# Mutations in an antibody Fv designed against a Peptoniphilus HNH domain protein

The starting design is an antibody Fv that sits against the helices and neighbouring strands of an HNH domain-containing protein from Peptoniphilus. Its heavy chain (HC) supplies most of the interface, and its light chain (LC) adds an acidic edge. All structures and outcomes here are computed predictions, and none comes from an experiment.

Target sequence: MKERAECEICGRYDYLEEHHLIPGIANRKLSDKYKLRINVCRACHNKIHNEKELMNWSKKRGQKLFERKHSREEFIKVFGMSYL

Starting design: VH: QVQLVESGGGVVRPGRSLRLSCAASGFPISSRDMNWVRQAPGKGLEWVAYIDKDGDVKYYRDSVKGRFTISRDDSKNTLYLQMNSLRTEDTAVYYCAREQLLLNSSNNIAPVLLVWGLGTTVTVSS VL: DIVMTQSPLSLSVTPGEPASISCRSSQSLVDDDGLNYLDWYLQKPGHSPQLLIYLASDRFSGVPDRFSGSGSGTEYTLKISRVEAEDVGVYYCMQSIEDPLTFGQGTKLEIK

Folding the sequences together gives this model.
Amino acid sequence: MKERAECEICGRYDYLEEHHLIPGIANRKLSDKYKLRINVCRACHNKIHNEKELMNWSKKRGQKLFERKHSREEFIKVFGMSYL
Amino acid sequence: QVQLVESGGGVVRPGRSLRLSCAASGFPISSRDMNWVRQAPGKGLEWVAYIDKDGDVKYYRDSVKGRFTISRDDSKNTLYLQMNSLRTEDTAVYYCAREQLLLNSSNNIAPVLLVWGLGTTVTVSS
Amino acid sequence: DIVMTQSPLSLSVTPGEPASISCRSSQSLVDDDGLNYLDWYLQKPGHSPQLLIYLASDRFSGVPDRFSGSGSGTEYTLKISRVEAEDVGVYYCMQSIEDPLTFGQGTKLEIK
Repeated sequence: MKERAECEICGRYDYLEEHHLIPGIANRKLSDKYKLRINVCRACHNKIHNEKELMNWSKKRGQKLFERKHSREEFIKVFGMSYL
Repeated sequence: QVQLVESGGGVVRPGRSLRLSCAASGFPISSRDMNWVRQAPGKGLEWVAYIDKDGDVKYYRDSVKGRFTISRDDSKNTLYLQMNSLRTEDTAVYYCAREQLLLNSSNNIAPVLLVWGLGTTVTVSS
Repeated sequence: DIVMTQSPLSLSVTPGEPASISCRSSQSLVDDDGLNYLDWYLQKPGHSPQLLIYLASDRFSGVPDRFSGSGSGTEYTLKISRVEAEDVGVYYCMQSIEDPLTFGQGTKLEIK
């Protein structure tokens, strides 16, 4: 996280943090396994966790990425529900 | 300073192969999802292929599945499209395009094709 | 695949007059949060496409306010309030609600 790059959401060149698209203790490890993550600046990362609309988007984005390679049935089996 | 420049186009007979390159500058090619989009002469835009930022997920339009392969070389900061078994209907200008997430004032996010290359021309004719 | 149909396919407009371009989709482009995943692009002669509008009505940064988008569901409209010479080109709508991404046929805008 000491490398500056373009935030995936706002485009600002900044130090980035890794955001797991489907949050939660168990889901964090699964998001890593299936590469359901984006690199965002601290301001955008805080926004996602504090704004309901952005957290809903995050979960849906994670599921959409998963479903490009797997089925919805597999998503529900792995994550326990569907956000789409 | 963000720029995409395609190369590798040319004139070939049906059944032959070409490899297109898309050189990225101003950003790491591995930091964004990337796409190929083509435009046949006098025709509209047609999405062709996709690769995610991790390089794991690749997706193709049905008419090119099994013939085209999207890939990249992160050390060269370059995206590729390997086109095999070319057909006359593959004749087009080929663009690479970078996906960008845009956040609006209502806190809604959409993926868009924001940064496009200059295009490279592929002509497949007998 | 979602079919995107534009009309008209060609427009000839006197400078300073308005223009309107319609885009219809074969399926709804609205997600369960009510967002319309419809974008507009302009391809100027000799250039690659550039983004104008996303989420049906949001202008991309730097796009003049004479461009506006509206619509919902399966019907969308791009309007140019006063056409300028630099607006010449082909306009495309694109849906991003489902893979694969699909574009309309394009609408060529010319100056009379």

Numbering is sequential along each chain and follows no antibody scheme. Binder residues carry HC or LC, and residues without a prefix belong to the target.

CDR-H3 lays HC L101, HC L103 and HC I109 over a hydrophobic patch formed by I9, L54 and W57, with HC N107 also against L54. Much of the rest is charge pairing. HC R32 and HC R98 meet E6, while HC D33 and HC E99 meet R61. In CDR-H2, HC D56 bridges to K35 and K69, and HC Y50 lies against R68. LC D32 and LC D33 pair with K60, and LC D99 with R68. Each mutant is made from the best design so far, called the parent, and compared with it.

Mutant 1. HC L103F scores below the parent and is dropped. The leucine in CDR-H3 rests on I9. Phenylalanine keeps that contact and spreads onto C44, K47 and L54, while HC N107 loses its hold on L54. The ring touches more of the target, but it may do so by crowding its own loop.

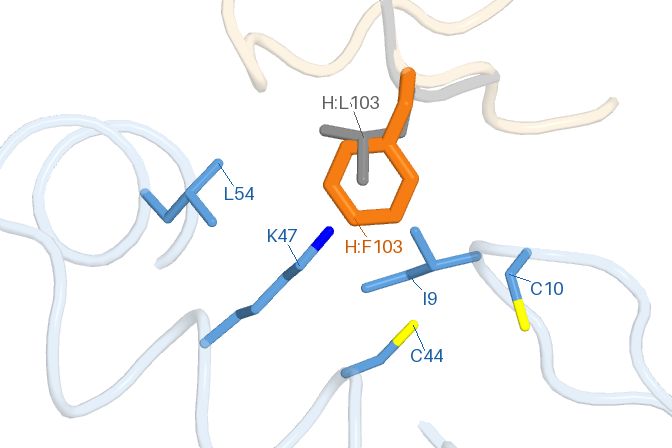
HC L103F near target I9, C44, K47 and L54, with the old side chain in gray, the new one in orange and target residues in blue. The close-ups each come from a single predicted structure, whose polar contacts are dashed; the text goes by what most predictions agree on, which may be fewer bonds.

Mutant 2. HC N107L scores level with the parent, so the asparagine stays. At this CDR-H3 position asparagine lies against L54, and leucine reaches both L54 and E51. A hydrophobic side chain is a reasonable neighbour for L54, but the added contact brings no clear benefit.

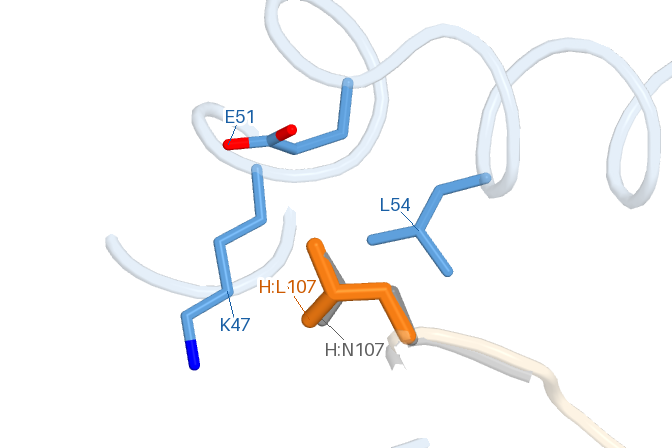
HC N107L beside target K47, E51 and L54.

Mutant 3. HC D54E scores above the parent and is carried forward. The aspartate in CDR-H2 leans on K35. Glutamate does the same, but also lies along R37 and forms a salt bridge with it, and the adjacent HC K53 gains contact with I38. Since the charge is unchanged, the likely advantage is reach: an extra methylene brings the carboxylate to the arginine.

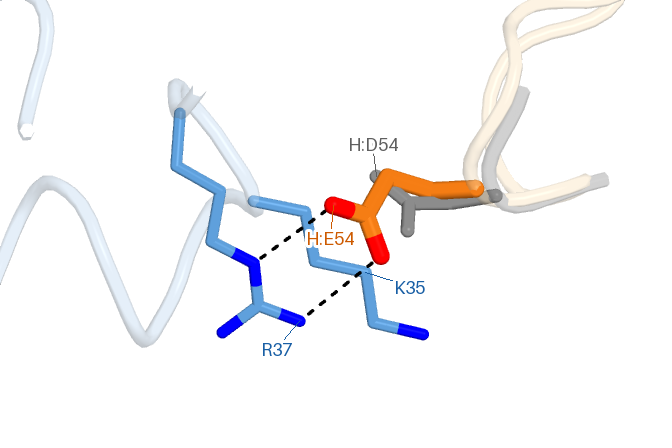
HC D54E with target K35 and R37.

Mutant 4. With LC D32S, the design scores below the parent, which stands. The CDR-L1 aspartate forms a salt bridge with K60, whereas serine only grazes K60 and L84. Other pairings shift as well: LC D31 picks up K64, and HC D33 trades R61 for R68. These apparently fail to make up for removing a negative charge beside K60.

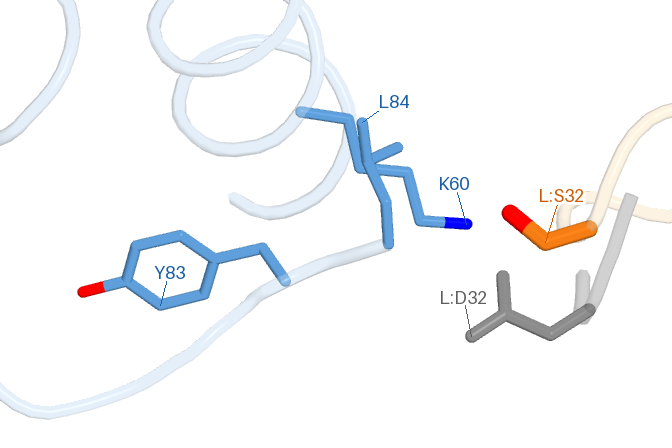
LC D32S near target K60, Y83 and L84.

Mutant 5. HC Y59F together with HC I109Y scores far below the parent, and neither is kept. HC Y59 in CDR-H2 only brushes R68, and phenylalanine there finds no stable partner. HC I109 in CDR-H3 sits among I9, L54 and W57. Tyrosine keeps L54 and W57 but leaves I9, reaching E53 and hydrogen bonding to E51. HC R32 and HC K53 also lose hydrogen bonds to the target backbone. A bulky ring in the hydrophobic patch could be shifting the whole Fv, though the two mutations are not tested separately.

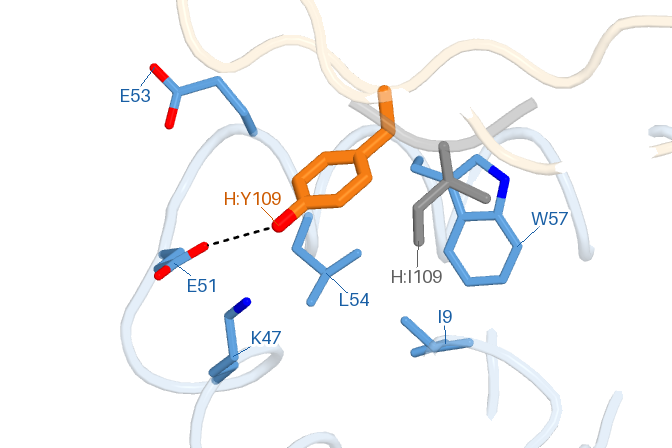
HC I109Y among target I9, E51, E53, L54 and W57.

Mutant 6. The pair HC Y50I and HC P111D scores above the parent and takes its place. In CDR-H2, isoleucine gives up the tyrosine's hydrogen bond to R68 but stays against that side chain. In CDR-H3, a proline that scarcely reaches R61 becomes an aspartate that forms a salt bridge with it. HC D33 also gains a bridge to R68, and LC D33 a hydrogen bond to N56. Either the new charge pair or the extra room around R68 could explain the gain.

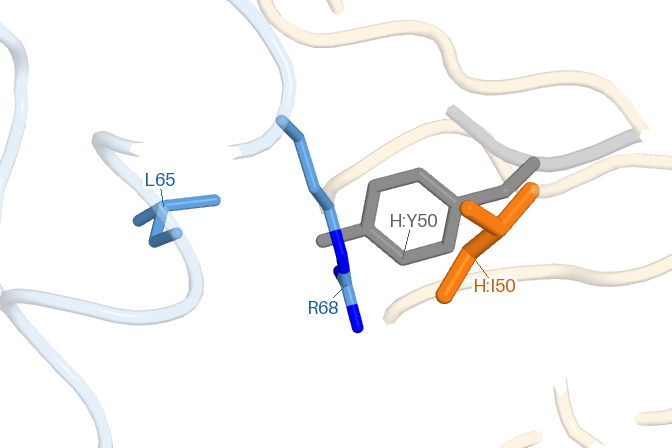
HC Y50I next to target L65 and R68.

Mutant 7. Combining HC I50Y with HC E54Y gives a design that scores far below the parent, and both are discarded. The restored HC Y50 recovers its hydrogen bond to R68, while HC D33 loses its bridge to that arginine. HC Y54 still touches K35 but no longer engages R37. Losing the R37 salt bridge is a plausible cost, given mutant 3, and the return of the ring at HC 50 may add to it.

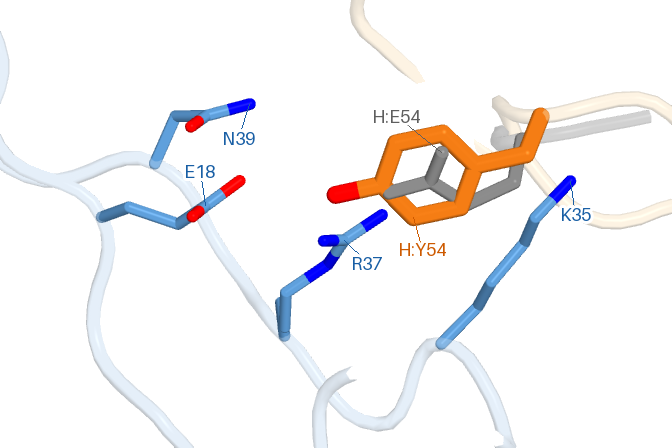
HC E54Y with target E18, K35, R37 and N39.

Mutant 8. HC I50E scores below the parent, so isoleucine remains. Glutamate replaces the nonpolar contact with R68 by a salt bridge, but the bridges from HC D33 to R68 and from HC E99 to R61 disappear. This part of the binder is already rich in carboxylates, and another probably competes for the arginines and repels its neighbours.

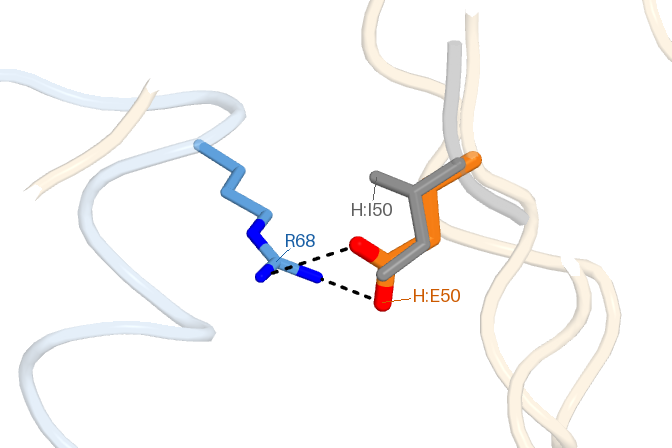
HC I50E facing target R68.

Mutant 9. HC L101Y scores below the parent and is set aside. The CDR-H3 leucine fits against E8, I9 and W57. Tyrosine keeps those contacts and adds packing and a hydrogen bond with R61, yet HC D52 and HC V57 both come away from L65. The local gain may be paid for by a poorer seat for CDR-H2.

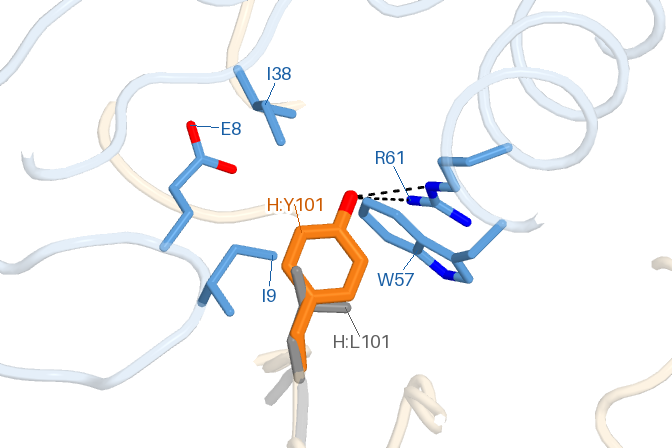
HC L101Y among target E8, I9, W57 and R61.

Mutant 10. HC N107P scores above the parent and is adopted. In this parent the asparagine makes only glancing contact with K47, E51, E53 and L54. Proline settles against E51 and L54, and elsewhere in the loop HC L103 gains L54 and HC D111 hydrogen bonds to W57. Leucine reaches the same target residues in mutant 2 without benefit, so the advantage may come from proline restricting the backbone to a suitable shape.

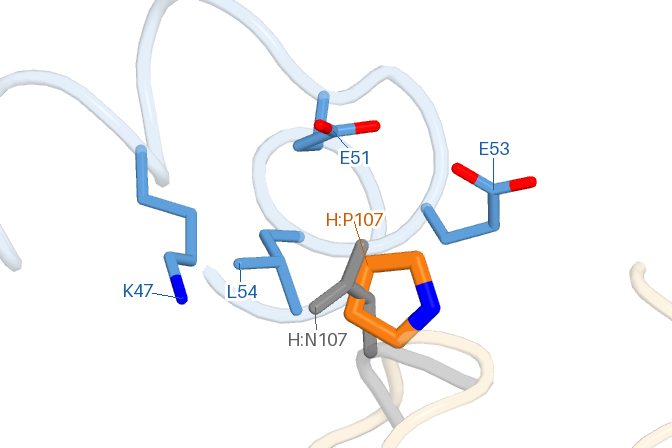
HC N107P beside target K47, E51, E53 and L54.

Mutant 11. HC D111E scores about the same as the parent, which keeps its aspartate. Both acids hydrogen bond to W57 and pair with R61. Glutamate also lies along R61 and extends to a salt bridge with K64. Extra reach earns nothing here, perhaps because ordering a longer side chain offsets the added pairing.

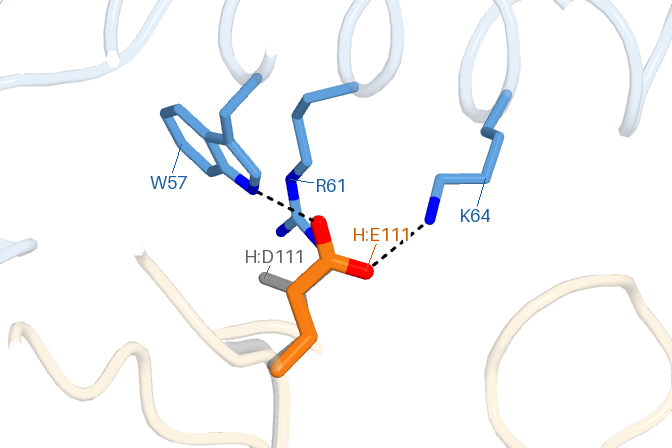
HC D111E with target W57, R61 and K64.

Mutant 12. HC I50V plus HC D111P scores on a par with the parent and is not carried forward. Valine rests on R68 as isoleucine does. Proline gives up both the R61 salt bridge and the W57 hydrogen bond, and the contacts do not explain why this is tolerated. It hints that removing the tyrosine mattered more than adding the aspartate in mutant 6, although valine could be masking a loss.

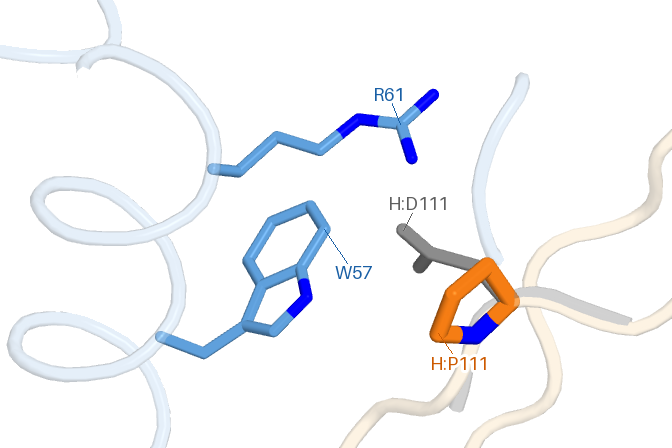
HC D111P near target W57 and R61.

Mutant 13. Together, HC D56Y and HC L101Y score level with the parent, which is retained. In CDR-H2, HC Y56 exchanges the aspartate's salt bridges to K35 and K69 for packing against Y34, K35 and K69, with a backbone hydrogen bond to K69. HC Y101 again reaches R61, and the L65 contacts are again lost. Since HC L101Y alone scores below its parent in mutant 9, HC D56Y may be compensating, but the parent has also acquired HC P107 since then.

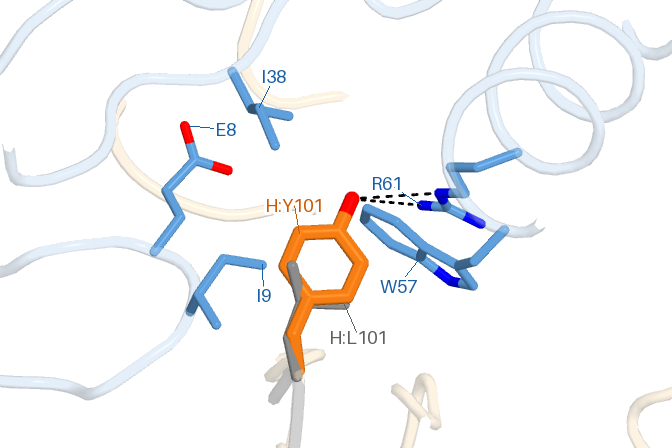
HC L101Y with target E8, I9, I38, W57 and R61.

Mutant 14. HC P107L scores below the parent, and the proline stays. Leucine holds on to E51 but loses L54. The contacts that arrived with proline, HC L103 on L54 and HC D111 to W57, go too, as does the bridge from HC E99 to R61. This supports the idea that proline organises CDR-H3 in a way that hydrophobicity alone cannot.

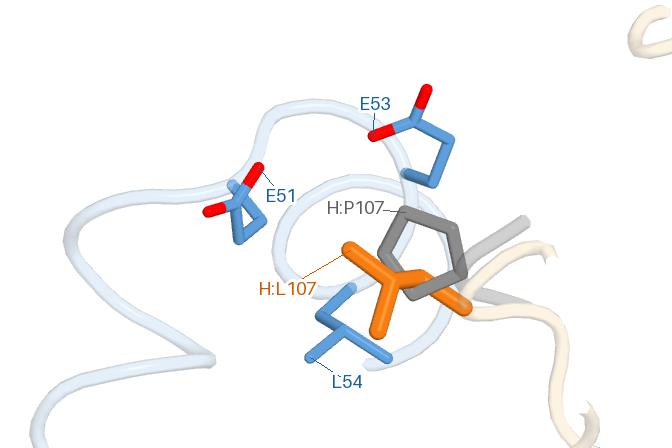
HC P107L beside target E51, E53 and L54.

Mutant 15. HC I50L with HC L103H scores far below the parent, and neither is retained. HC L50 still lies against R68, and HC H103 keeps I9 and L54 while adding a hydrogen bond to K47. CDR-H2, however, loses the contacts of HC D52 and HC V57 with L65 and of HC Y59 with R68. A polar imidazole may suit the hydrophobic patch poorly, or leucine's different branching may disturb CDR-H2. This mutant cannot distinguish the two.

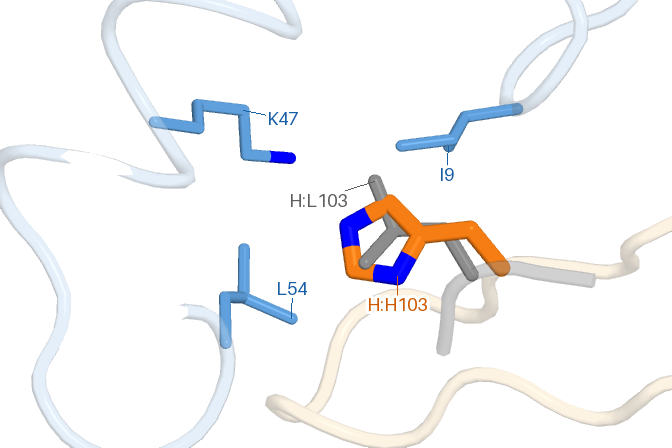
HC L103H near target I9, K47 and L54.

The best design overall is mutant 10, which carries HC Y50I, HC D54E, HC N107P and HC P111D. It scores far above the starting design, and its interface is predicted with confidence.

Final design: VH: QVQLVESGGGVVRPGRSLRLSCAASGFPISSRDMNWVRQAPGKGLEWVAIIDKEGDVKYYRDSVKGRFTISRDDSKNTLYLQMNSLRTEDTAVYYCAREQLLLNSSPNIADVLLVWGLGTTVTVSS VL: DIVMTQSPLSLSVTPGEPASISCRSSQSLVDDDGLNYLDWYLQKPGHSPQLLIYLASDRFSGVPDRFSGSGSGTEYTLKISRVEAEDVGVYYCMQSIEDPLTFGQGTKLEIK

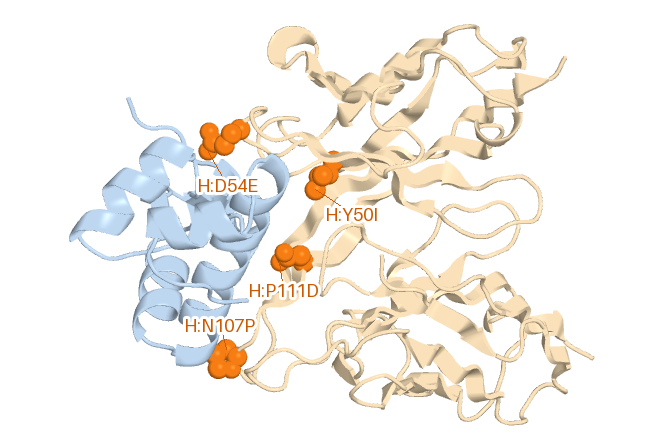
The whole final complex, with the target in pale blue, the binder in pale orange and the side chains that differ from the start as orange spheres.

Against this target, the predictions favor a compact hydrophobic contact surrounded by well-placed charges. The patch of I9, L54 and W57 is best served by aliphatic side chains, with leucine at HC 101 and HC 103 and isoleucine at HC 109. Proline is preferred at HC 107, probably because it shapes the loop that presents them.

Around that patch, the target's basic residues are met by acids. The clearest cases are glutamate at HC 54, long enough to reach R37, and aspartate at LC 32 beside K60. HC D33 and HC E99 at R61, LC D99 at R68, and HC R32 and HC R98 at the acidic E6 complete the modelled network, though none is varied. At HC 50, the predictions favor a small, beta-branched hydrophobic residue against R68. HC 111 accepts either acid, and both proline there and tyrosine at HC 56 are tolerated in the combinations tried.

The predictions argue against larger or more polar rings on the hydrophobic patch, against removing the acids that face R37 and K60, and against crowding another acid in at HC 50. They also give no reason to pursue added contacts for their own sake, since several mutants gain one locally, lose others elsewhere and score below the parent.